# Mutating a nanobody against antirestriction protein ArdR

Target, antirestriction protein ArdR from Gammaproteobacteria (possibly a single domain): MTNLCEALRATANKWRKINQDHRGGIVMIWQGTVYGWKDSLRDASHERPGVFAVDETGHIFIAAGGDDYNGAKGWVAADLDKQ

Starting nanobody, numbered sequentially along its chain: EVQLQASGGGLVQAGGSLRLSCAASGSLSGYLQFAWYRQSPGKERELVAKSLYGVTAYADSVKGRFTISNDAAKNTVDLQMNSLKPEDTAVYYCNAGKVRFSSTIRVTSSVWGQGTQVTVSS

In silico complex, binder last:
């Protein structure tokens, strides 16, 4: 079974392969699709709750708290494999 | 308290399709992880499909044939099953996991629906 972390990393890696001038930072994924990139893990309030972020080393975060109008309250490490 | 009810099962010939639906009796607010499991007689319940915030994963035996979808606005979690095989015969259960954020994301509790029987004849 492909786990959720593997799916997110694969999606981000595919994007990074095409966008090699966007090194470091985080690839932002909404409902399984990349929609953006940031140079660092910042500004969670600009993203809706439930956005995933994947850094260059494969660490996964989720935009947590808040609401769709105000954005998320922060980035939280996502331990999806311990579910 | 939220209660789940799976429906849409039935008898279908091999190669056919079914769409299972999981309806909630109340708000799924905070329930952001969804899963479908199945159980054949004498076997343990096995994970078929899982989603968290729309990111999905599938058992190898169903990958490419089954699709989980969830719609928070409709309070439903669906499982589209195509190219059904006799081996897919089982009782199918839906599960919704409540997600809490603190220092990390955690599934803090989950609820199970009653199952729906799927029978695939050769």

All structures and binding outcomes here are predictions from computed models of the target with its binder, not measurements.

## Design 1: Val107Tyr

The first mutation replaced Val107, in the binder's CDR3 loop, with a large aromatic residue. The starting nanobody, which served as the parent, could not be placed reliably on the target, so the valine had no known partners.

The mutant was predicted to bind more weakly and was dropped. Its placement was also uncertain, leaving no contacts to explain the loss.

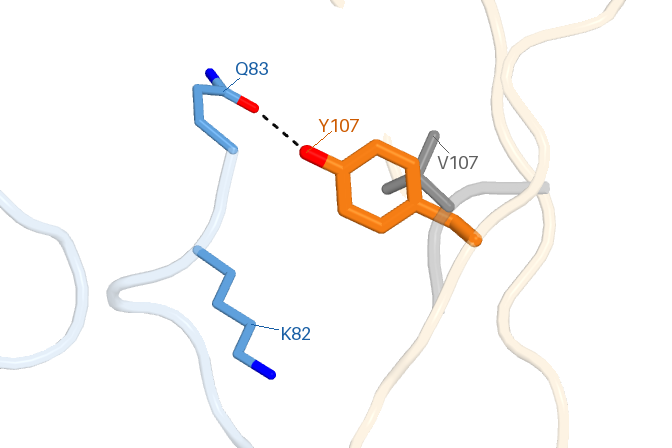
Val107Tyr beside target Lys82 and Gln83, with the old side chain gray, the new one orange and target residues blue. These views use one predicted model apiece and draw its polar contacts as dashes; the description keeps to bonds found in a majority of the models.

## Design 2: Lys50Gly

Lys50, in the binder's CDR2, had no established contacts when it was changed to glycine, which removed its positive charge and its whole side chain.

Predicted binding was weaker, and lysine stayed. The model still found no convincing orientation, so any effect on the interface could not be separated from an effect on the nanobody itself.

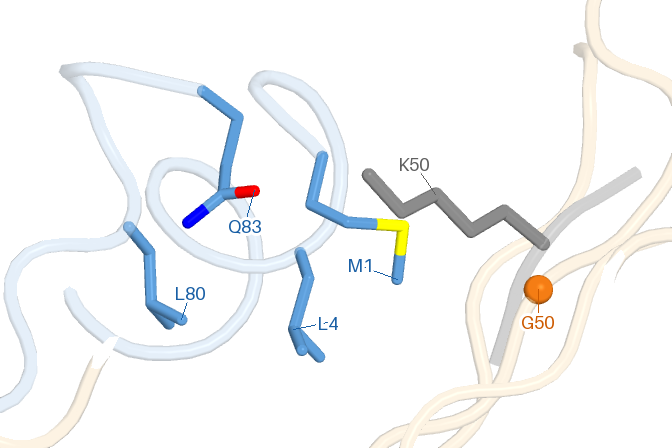
Lys50Gly with target Met1, Leu4, Leu80 and Gln83.

## Design 3: Val55Leu

Binder Val55, another CDR2 residue without known partners, became leucine, which is longer and branches farther from the backbone.

This design was predicted to bind more weakly than the parent and was set aside. The complex remained too uncertain to show why.

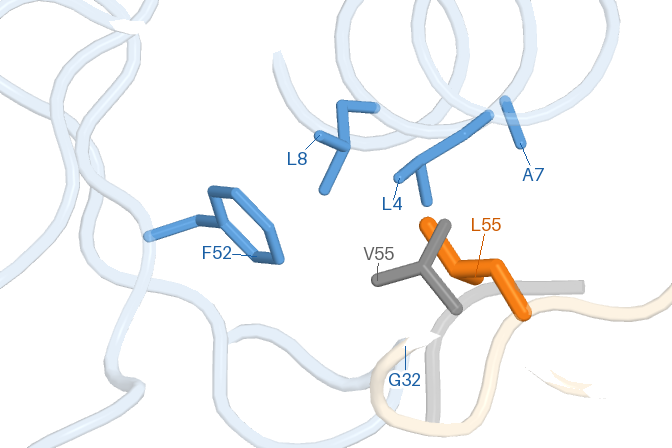
Val55Leu with target Leu4, Ala7, Leu8, Gly32 and Phe52.

## Design 4: Ser103Leu

In the binder's CDR3, the small, polar Ser103 gave way to a bulky hydrophobic residue. What the serine touched was unknown.

Weaker binding was predicted, so the parent was kept. Leucine offered more surface to bury, but no trustworthy arrangement emerged in which to judge its fit.

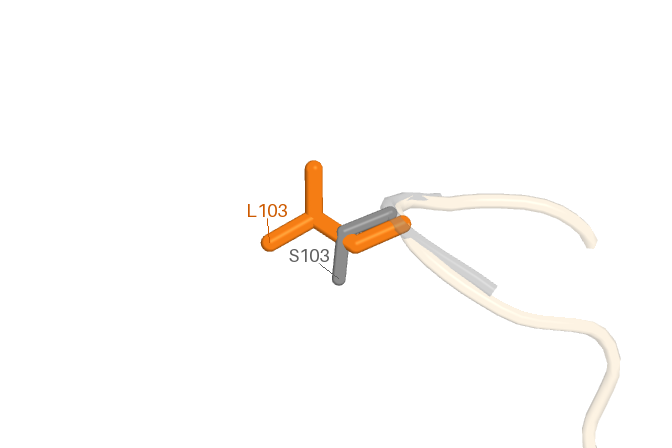
Ser103Leu, with no target residue close enough to draw.

## Design 5: Arg106Trp

Arg106 of the binder's CDR3, likewise without assigned contacts, exchanged its flexible, charged side chain for tryptophan's rigid rings.

The nanobody was predicted to bind more weakly with tryptophan, and the mutation was discarded. The docking stayed unresolved and supplied no reason.

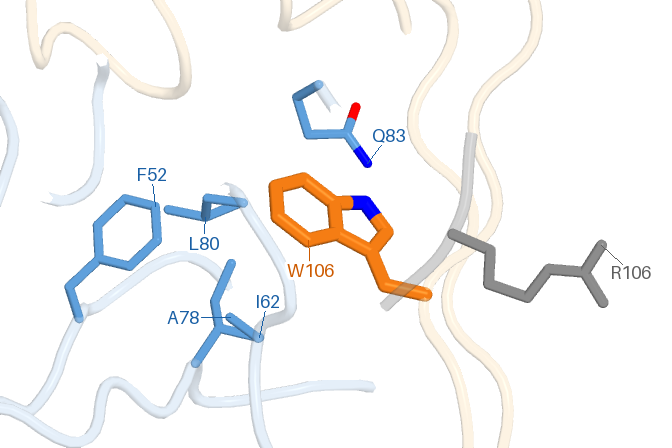
Arg106Trp with target Phe52, Ile62, Ala78, Leu80 and Gln83.

## Design 6: Tyr53Phe and Val55Ile

Two conservative mutations were made in the binder's CDR2: Tyr53 lost its hydroxyl, and Val55 grew by one carbon. Neither original residue had a dependable position against the target.

Together they weakened predicted binding, and neither was retained. With the pair tested jointly and the complex still ill defined, the loss could not be assigned to either.

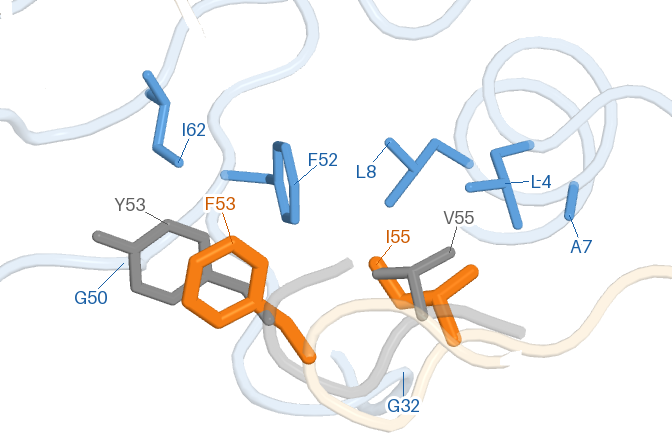
Tyr53Phe and Val55Ile with target residues including Leu4, Leu8, Gly50, Phe52 and Ile62.

## Design 7: Ala57Gln

Ala57 in the binder's CDR2, whose partners were undetermined, was replaced by the longer, polar glutamine.

The result was predicted to bind more weakly, leaving the starting nanobody as the parent. Again there was no reliable interface from which to read a cause.

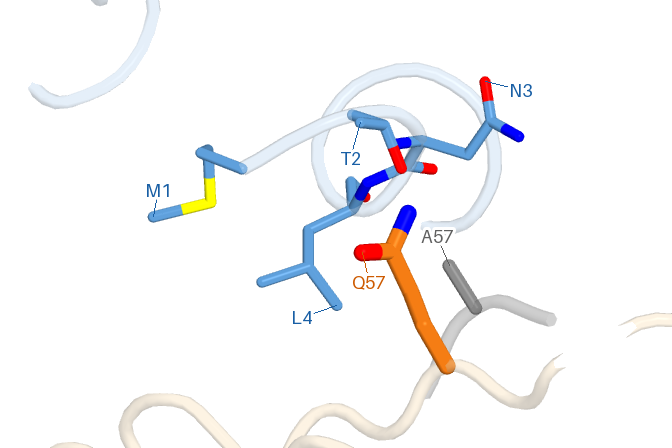
Ala57Gln with target Met1, Thr2, Asn3 and Leu4.

## Design 8: Phe101Ile and Ile105Leu

Two hydrophobic residues in the binder's CDR3 changed shape: aromatic Phe101 became isoleucine, and Ile105 became its isomer, leucine. Neither had identifiable contacts in the parent.

This design was predicted to bind more tightly and became the new parent.

It also settled into a well-defined position. Binder Ile101 lay against target Ile62, Ala64 and Val76. Binder Leu105 also met target Ile62, and its backbone formed a hydrogen bond to target Gln83. The new side chains probably fitted this nonpolar strand surface better, although their individual contributions were not separated.

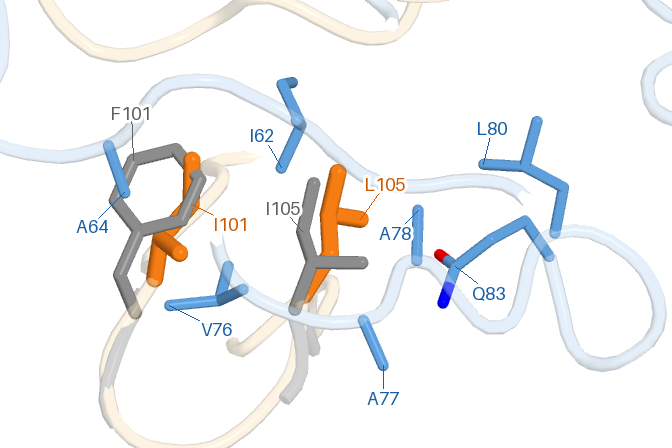
Phe101Ile and Ile105Leu with target residues including Ile62, Ala64, Val76, Leu80 and Gln83.

## Design 9: Ser102Val

Binder Ser102, in CDR3, only grazed target Val76. It was mutated to valine, a nonpolar residue of modestly greater size.

Predicted binding was essentially unchanged, and serine was kept. Valine made the same marginal contact, which suggested that little of its hydrophobic surface was buried.

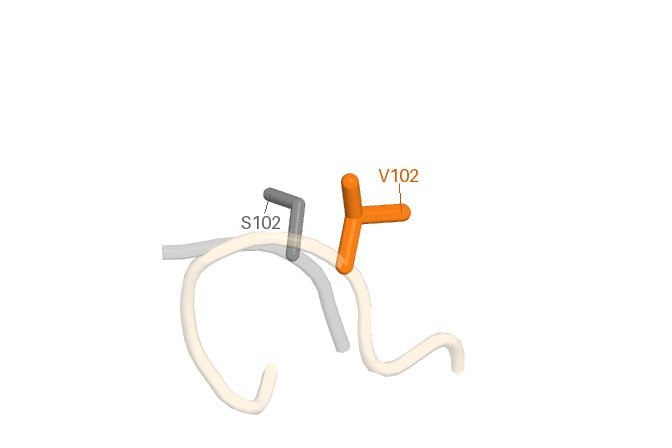
Ser102Val, with no target residue near enough to show.

## Design 10: Tyr58Phe and Arg106Thr

Binder Tyr58 in CDR2, which brushed target Thr2, lost its hydroxyl. Binder Arg106 in CDR3, which brushed target Gln83, became the short, neutral threonine.

The double mutant was predicted to bind about as tightly as the parent and was not adopted. Phe58 lightly touched target Met1, while Thr106 stayed at the edge of target Gln83. Unless their effects cancelled, neither the hydroxyl nor the charge mattered much in this parent.

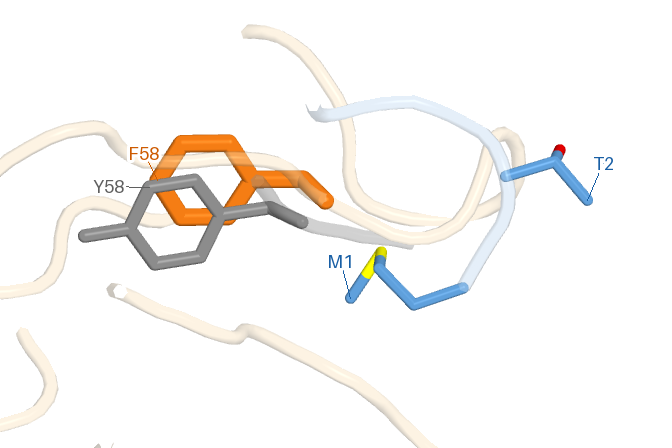
Tyr58Phe with target Met1 and Thr2.

## Design 11: Ser103Gly

Ser103 in the binder's CDR3 made only a glancing contact with target Val76. Mutation to glycine removed its side chain.

Tighter binding was predicted, and this design took over as the parent.

Gly103 itself merely skimmed target Ala64 and Val76, but its neighbors shifted. Binder Ile101 traded packing against target Ile62 for target Pro49 and gained a hydrogen bond between its backbone and that of target Gly65. Binder Leu105 reached target Phe52. Glycine allows backbone angles and close approaches that other residues resist, so it probably let the loop seat itself better.

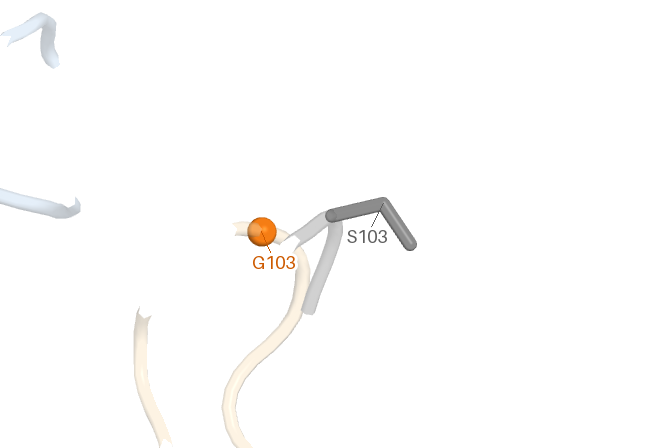
Ser103Gly, with the old binder overlaid on the new pose and no target residue close enough to draw.

## Design 12: Tyr58Leu

In this parent, binder Tyr58 and target Thr2 were hydrogen bonded through their backbones. The CDR2 tyrosine was changed to leucine.

The mutant was predicted to bind more weakly and was rejected. Leu58 kept only a faint contact with target Thr2. Binder Ile101 regained target Ile62, but binder Leu105 left target Phe52, and the backbone of binder Val107 lost its hydrogen bond to target Gln83. A side chain can position its own backbone, and the aromatic ring may have done so here.

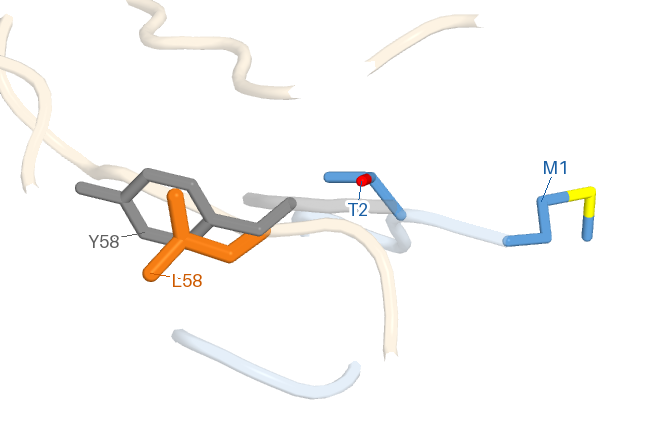
Tyr58Leu with target Met1 and Thr2.

## Design 13: Gln33His and Gly103Val

Binder Gln33 in CDR1, lightly touching target Gln83, became histidine. Binder Gly103, skimming target Ala64 and Val76, became valine.

Predicted binding was far weaker, and the parent stood.

His33 had no consistent partner, and Val103 only grazed target Val76 and Ala77. Binder Lys50 lost its hydrogen bond to the backbone of target Gln83, binder Ile101 slid from target Pro49 to Ile62, and binder Leu105 left target Phe52. These CDR3 shifts largely undid those seen with glycine, making valine a plausible cause, though histidine could have contributed.

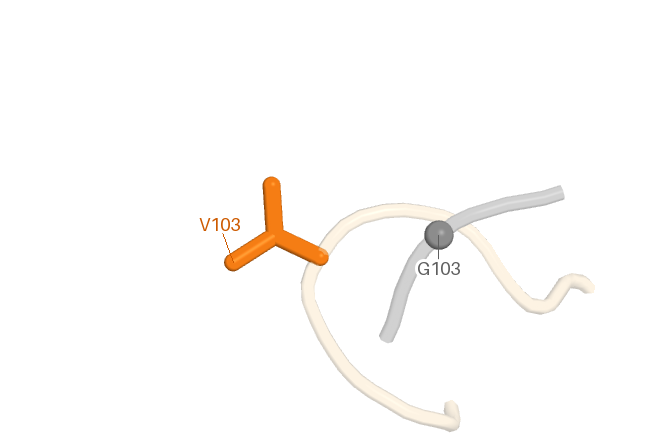
Gly103Val, with no target residue within drawing range.

## Design 14: Ile101Val and Gly103Leu

Binder Ile101, which packed against target Pro49 and Ala64 and shared a backbone hydrogen bond with target Gly65, was shortened to valine. Binder Gly103, at the fringe of target Ala64 and Val76, became leucine.

This combination was predicted to bind more weakly and went no further. Val101 rested on target Ile62 and Ala64, without the Pro49 contact or the Gly65 bond, while Leu103 scarcely reached target Val76 and Ala77. Shorter reach at 101, added bulk at 103, or both may have displaced the loop.

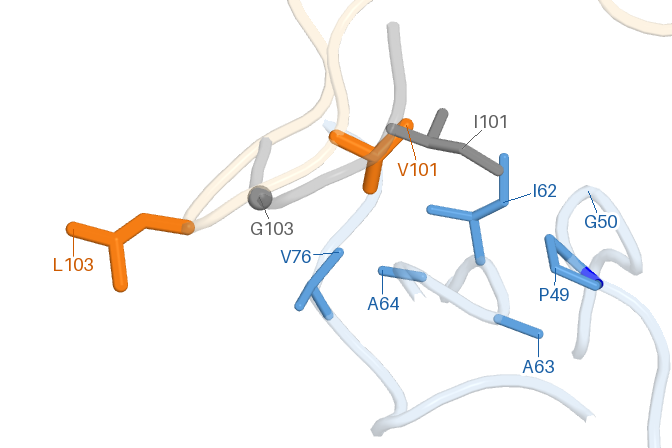
Ile101Val and Gly103Leu with target residues including Pro49, Gly50, Ile62, Ala64 and Val76.

## Design 15: Tyr58Met

Binder Tyr58, with its backbone hydrogen bond to target Thr2, was replaced by flexible methionine.

The prediction was for weaker binding, so tyrosine remained. Met58 held no steady contact with the target. As with leucine at this position, binder Ile101 picked up target Ile62 while binder Leu105 lost target Phe52. Since phenylalanine had been tolerated in an earlier double mutant, the ring seemed to matter more than hydrophobicity alone.

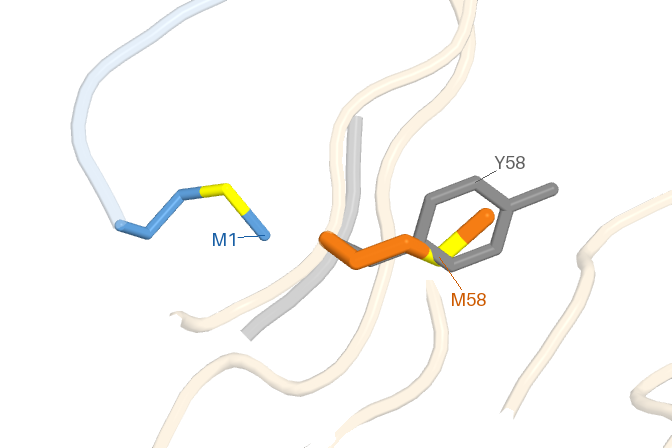
Tyr58Met with target Met1.

## Design 16: Tyr53Met

Tyr53 in the binder's CDR2 lay against target Gly50 and Ile62. Methionine replaced its broad ring with a slender, unbranched chain.

The design was predicted to bind far more tightly and became the parent.

Met53 kept both contacts and added target Phe52. Binder Leu52 and Val55 now packed against target Leu80, and binder Ile101 recovered target Ile62. The cost was at target Gln83, which lost its hydrogen bond from binder Lys50 and its packing with binder Leu105. Methionine probably adapted to the surface better than a rigid ring, letting CDR2 bury more nonpolar area. That would also fit the loss with Tyr53Phe, although Val55Ile had accompanied it.

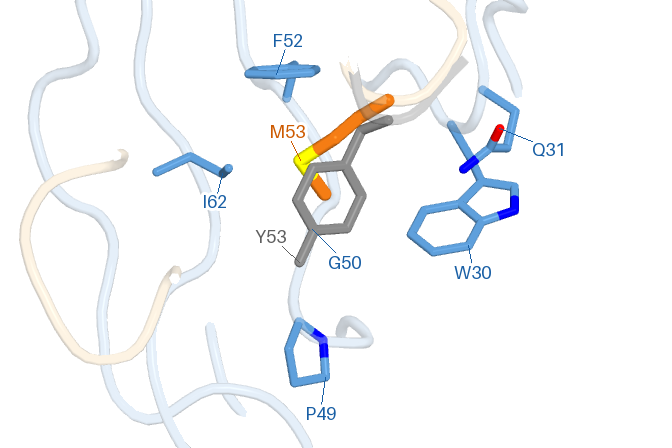
Tyr53Met with target Trp30, Gln31, Pro49, Gly50, Phe52 and Ile62.

## Design 17: Thr56Trp and Ile101Tyr

Binder Thr56 in CDR2, just touching target Leu4 and Ala7, became tryptophan. Binder Ile101, packed against target Pro49 and Ile62 and backbone bonded to target Gly65, became tyrosine.

Predicted binding stayed about level, and the parent was retained. Trp56 remained peripheral despite its size. Tyr101 preserved isoleucine's contacts and added target Gly50. Position 101 could apparently accommodate a ring in this setting, but the extra bulk of the pair brought no net benefit.

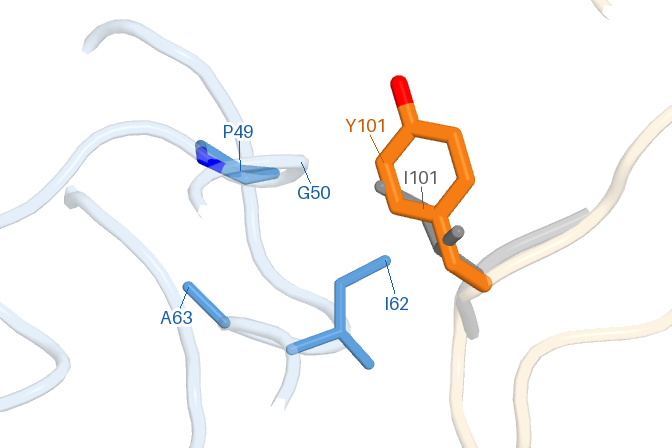
Ile101Tyr with target Pro49, Gly50, Ile62 and Ala63.

## Design 18: Ser102Gly

Binder Ser102, now in slight contact with target Gly65, was changed to glycine, placing two glycines side by side in CDR3.

The mutant was predicted to bind much more weakly and was discarded. Gly102 grazed target Ala64 and Gly65. Binder Ile101 moved from target Pro49 to Ala64, binder Leu105 lost target Phe52, and binder Val55 lost target Leu80. Because valine had been tolerated here in an earlier parent, the likely problem was excess loop flexibility rather than the missing hydroxyl.

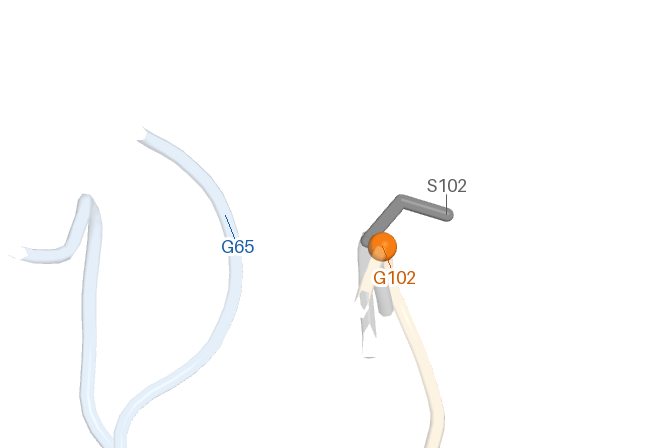
Ser102Gly with target Gly65.

## Design 19: Gly103Ser

Binder Gly103, still skimming target Ala64 and Val76, was returned to serine, this time with Met53 present.

Far weaker binding was predicted, so glycine was kept.

Ser103 only brushed target Val76. Binder Ile101 shifted from target Pro49 to Ala64, and binder Leu105 regained target Gln83. In CDR2, binder Met53 lost target Ile62 and binder Val55 lost target Leu80. This single mutation supported the inference that even a small side chain at 103 disturbed the seating of both loops.

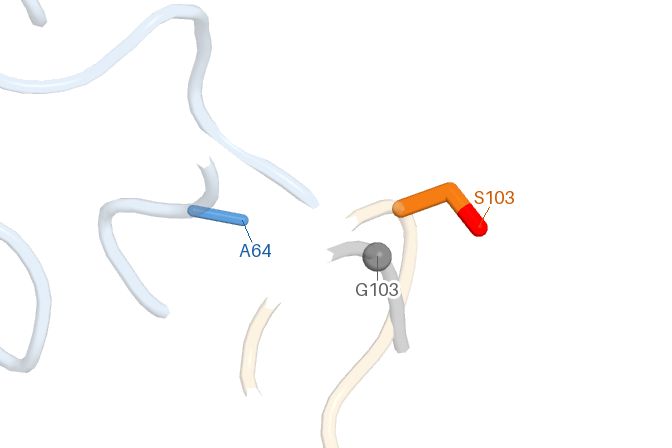
Gly103Ser with target Ala64.

## The resulting nanobody

Design 16 was the best overall, carrying Tyr53Met, Phe101Ile, Ser103Gly and Ile105Leu. It had a confidently modeled interface and was predicted to bind far more tightly than the starting nanobody.

Its sequence: EVQLQASGGGLVQAGGSLRLSCAASGSLSGYLQFAWYRQSPGKERELVAKSLMGVTAYADSVKGRFTISNDAAKNTVDLQMNSLKPEDTAVYYCNAGKVRISGTLRVTSSVWGQGTQVTVSS

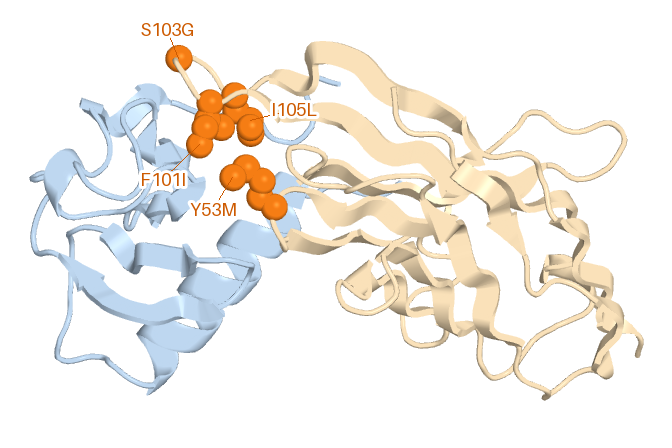
The whole final complex, with the target pale blue, the binder pale orange and side chains that differ from the start as orange spheres.

## What ArdR wanted from a binder

The predictions favored aliphatic side chains covering a largely hydrophobic patch. In the binder's CDR2, flexible Met53 lay across target Gly50, Phe52 and Ile62, and compact Val55 met target Leu8, Phe52 and Leu80. Binder Leu52 bridged target Leu4 and Leu80, while binder Lys50 and Ala57 also packed against target Leu4. The backbones of binder Tyr58 and Ala59 hydrogen bonded to target Thr2, and an aromatic residue appeared preferable at 58.

In the binder's CDR3, the predictions favored a sizable hydrophobic residue at 101, covering target Pro49 and Ile62 with its backbone bonded to target Gly65. Binder Leu105 covered target Phe52 and Leu80, and binder Val107 rested on target Gln83. The loop fared best with glycine at 103 and a residue other than glycine at 102, although both positions hardly touched the target.

The predictions argued against any tested side chain at binder position 103, glycine at 102, and leucine or methionine at 58. Extra hydrophobic bulk at the peripheral positions 56 and 102 brought no evident gain. Val107Tyr, Lys50Gly, Val55Leu, Arg106Trp and Ala57Gln were also disfavored, but they were tested only before the nanobody had a defined position on the target.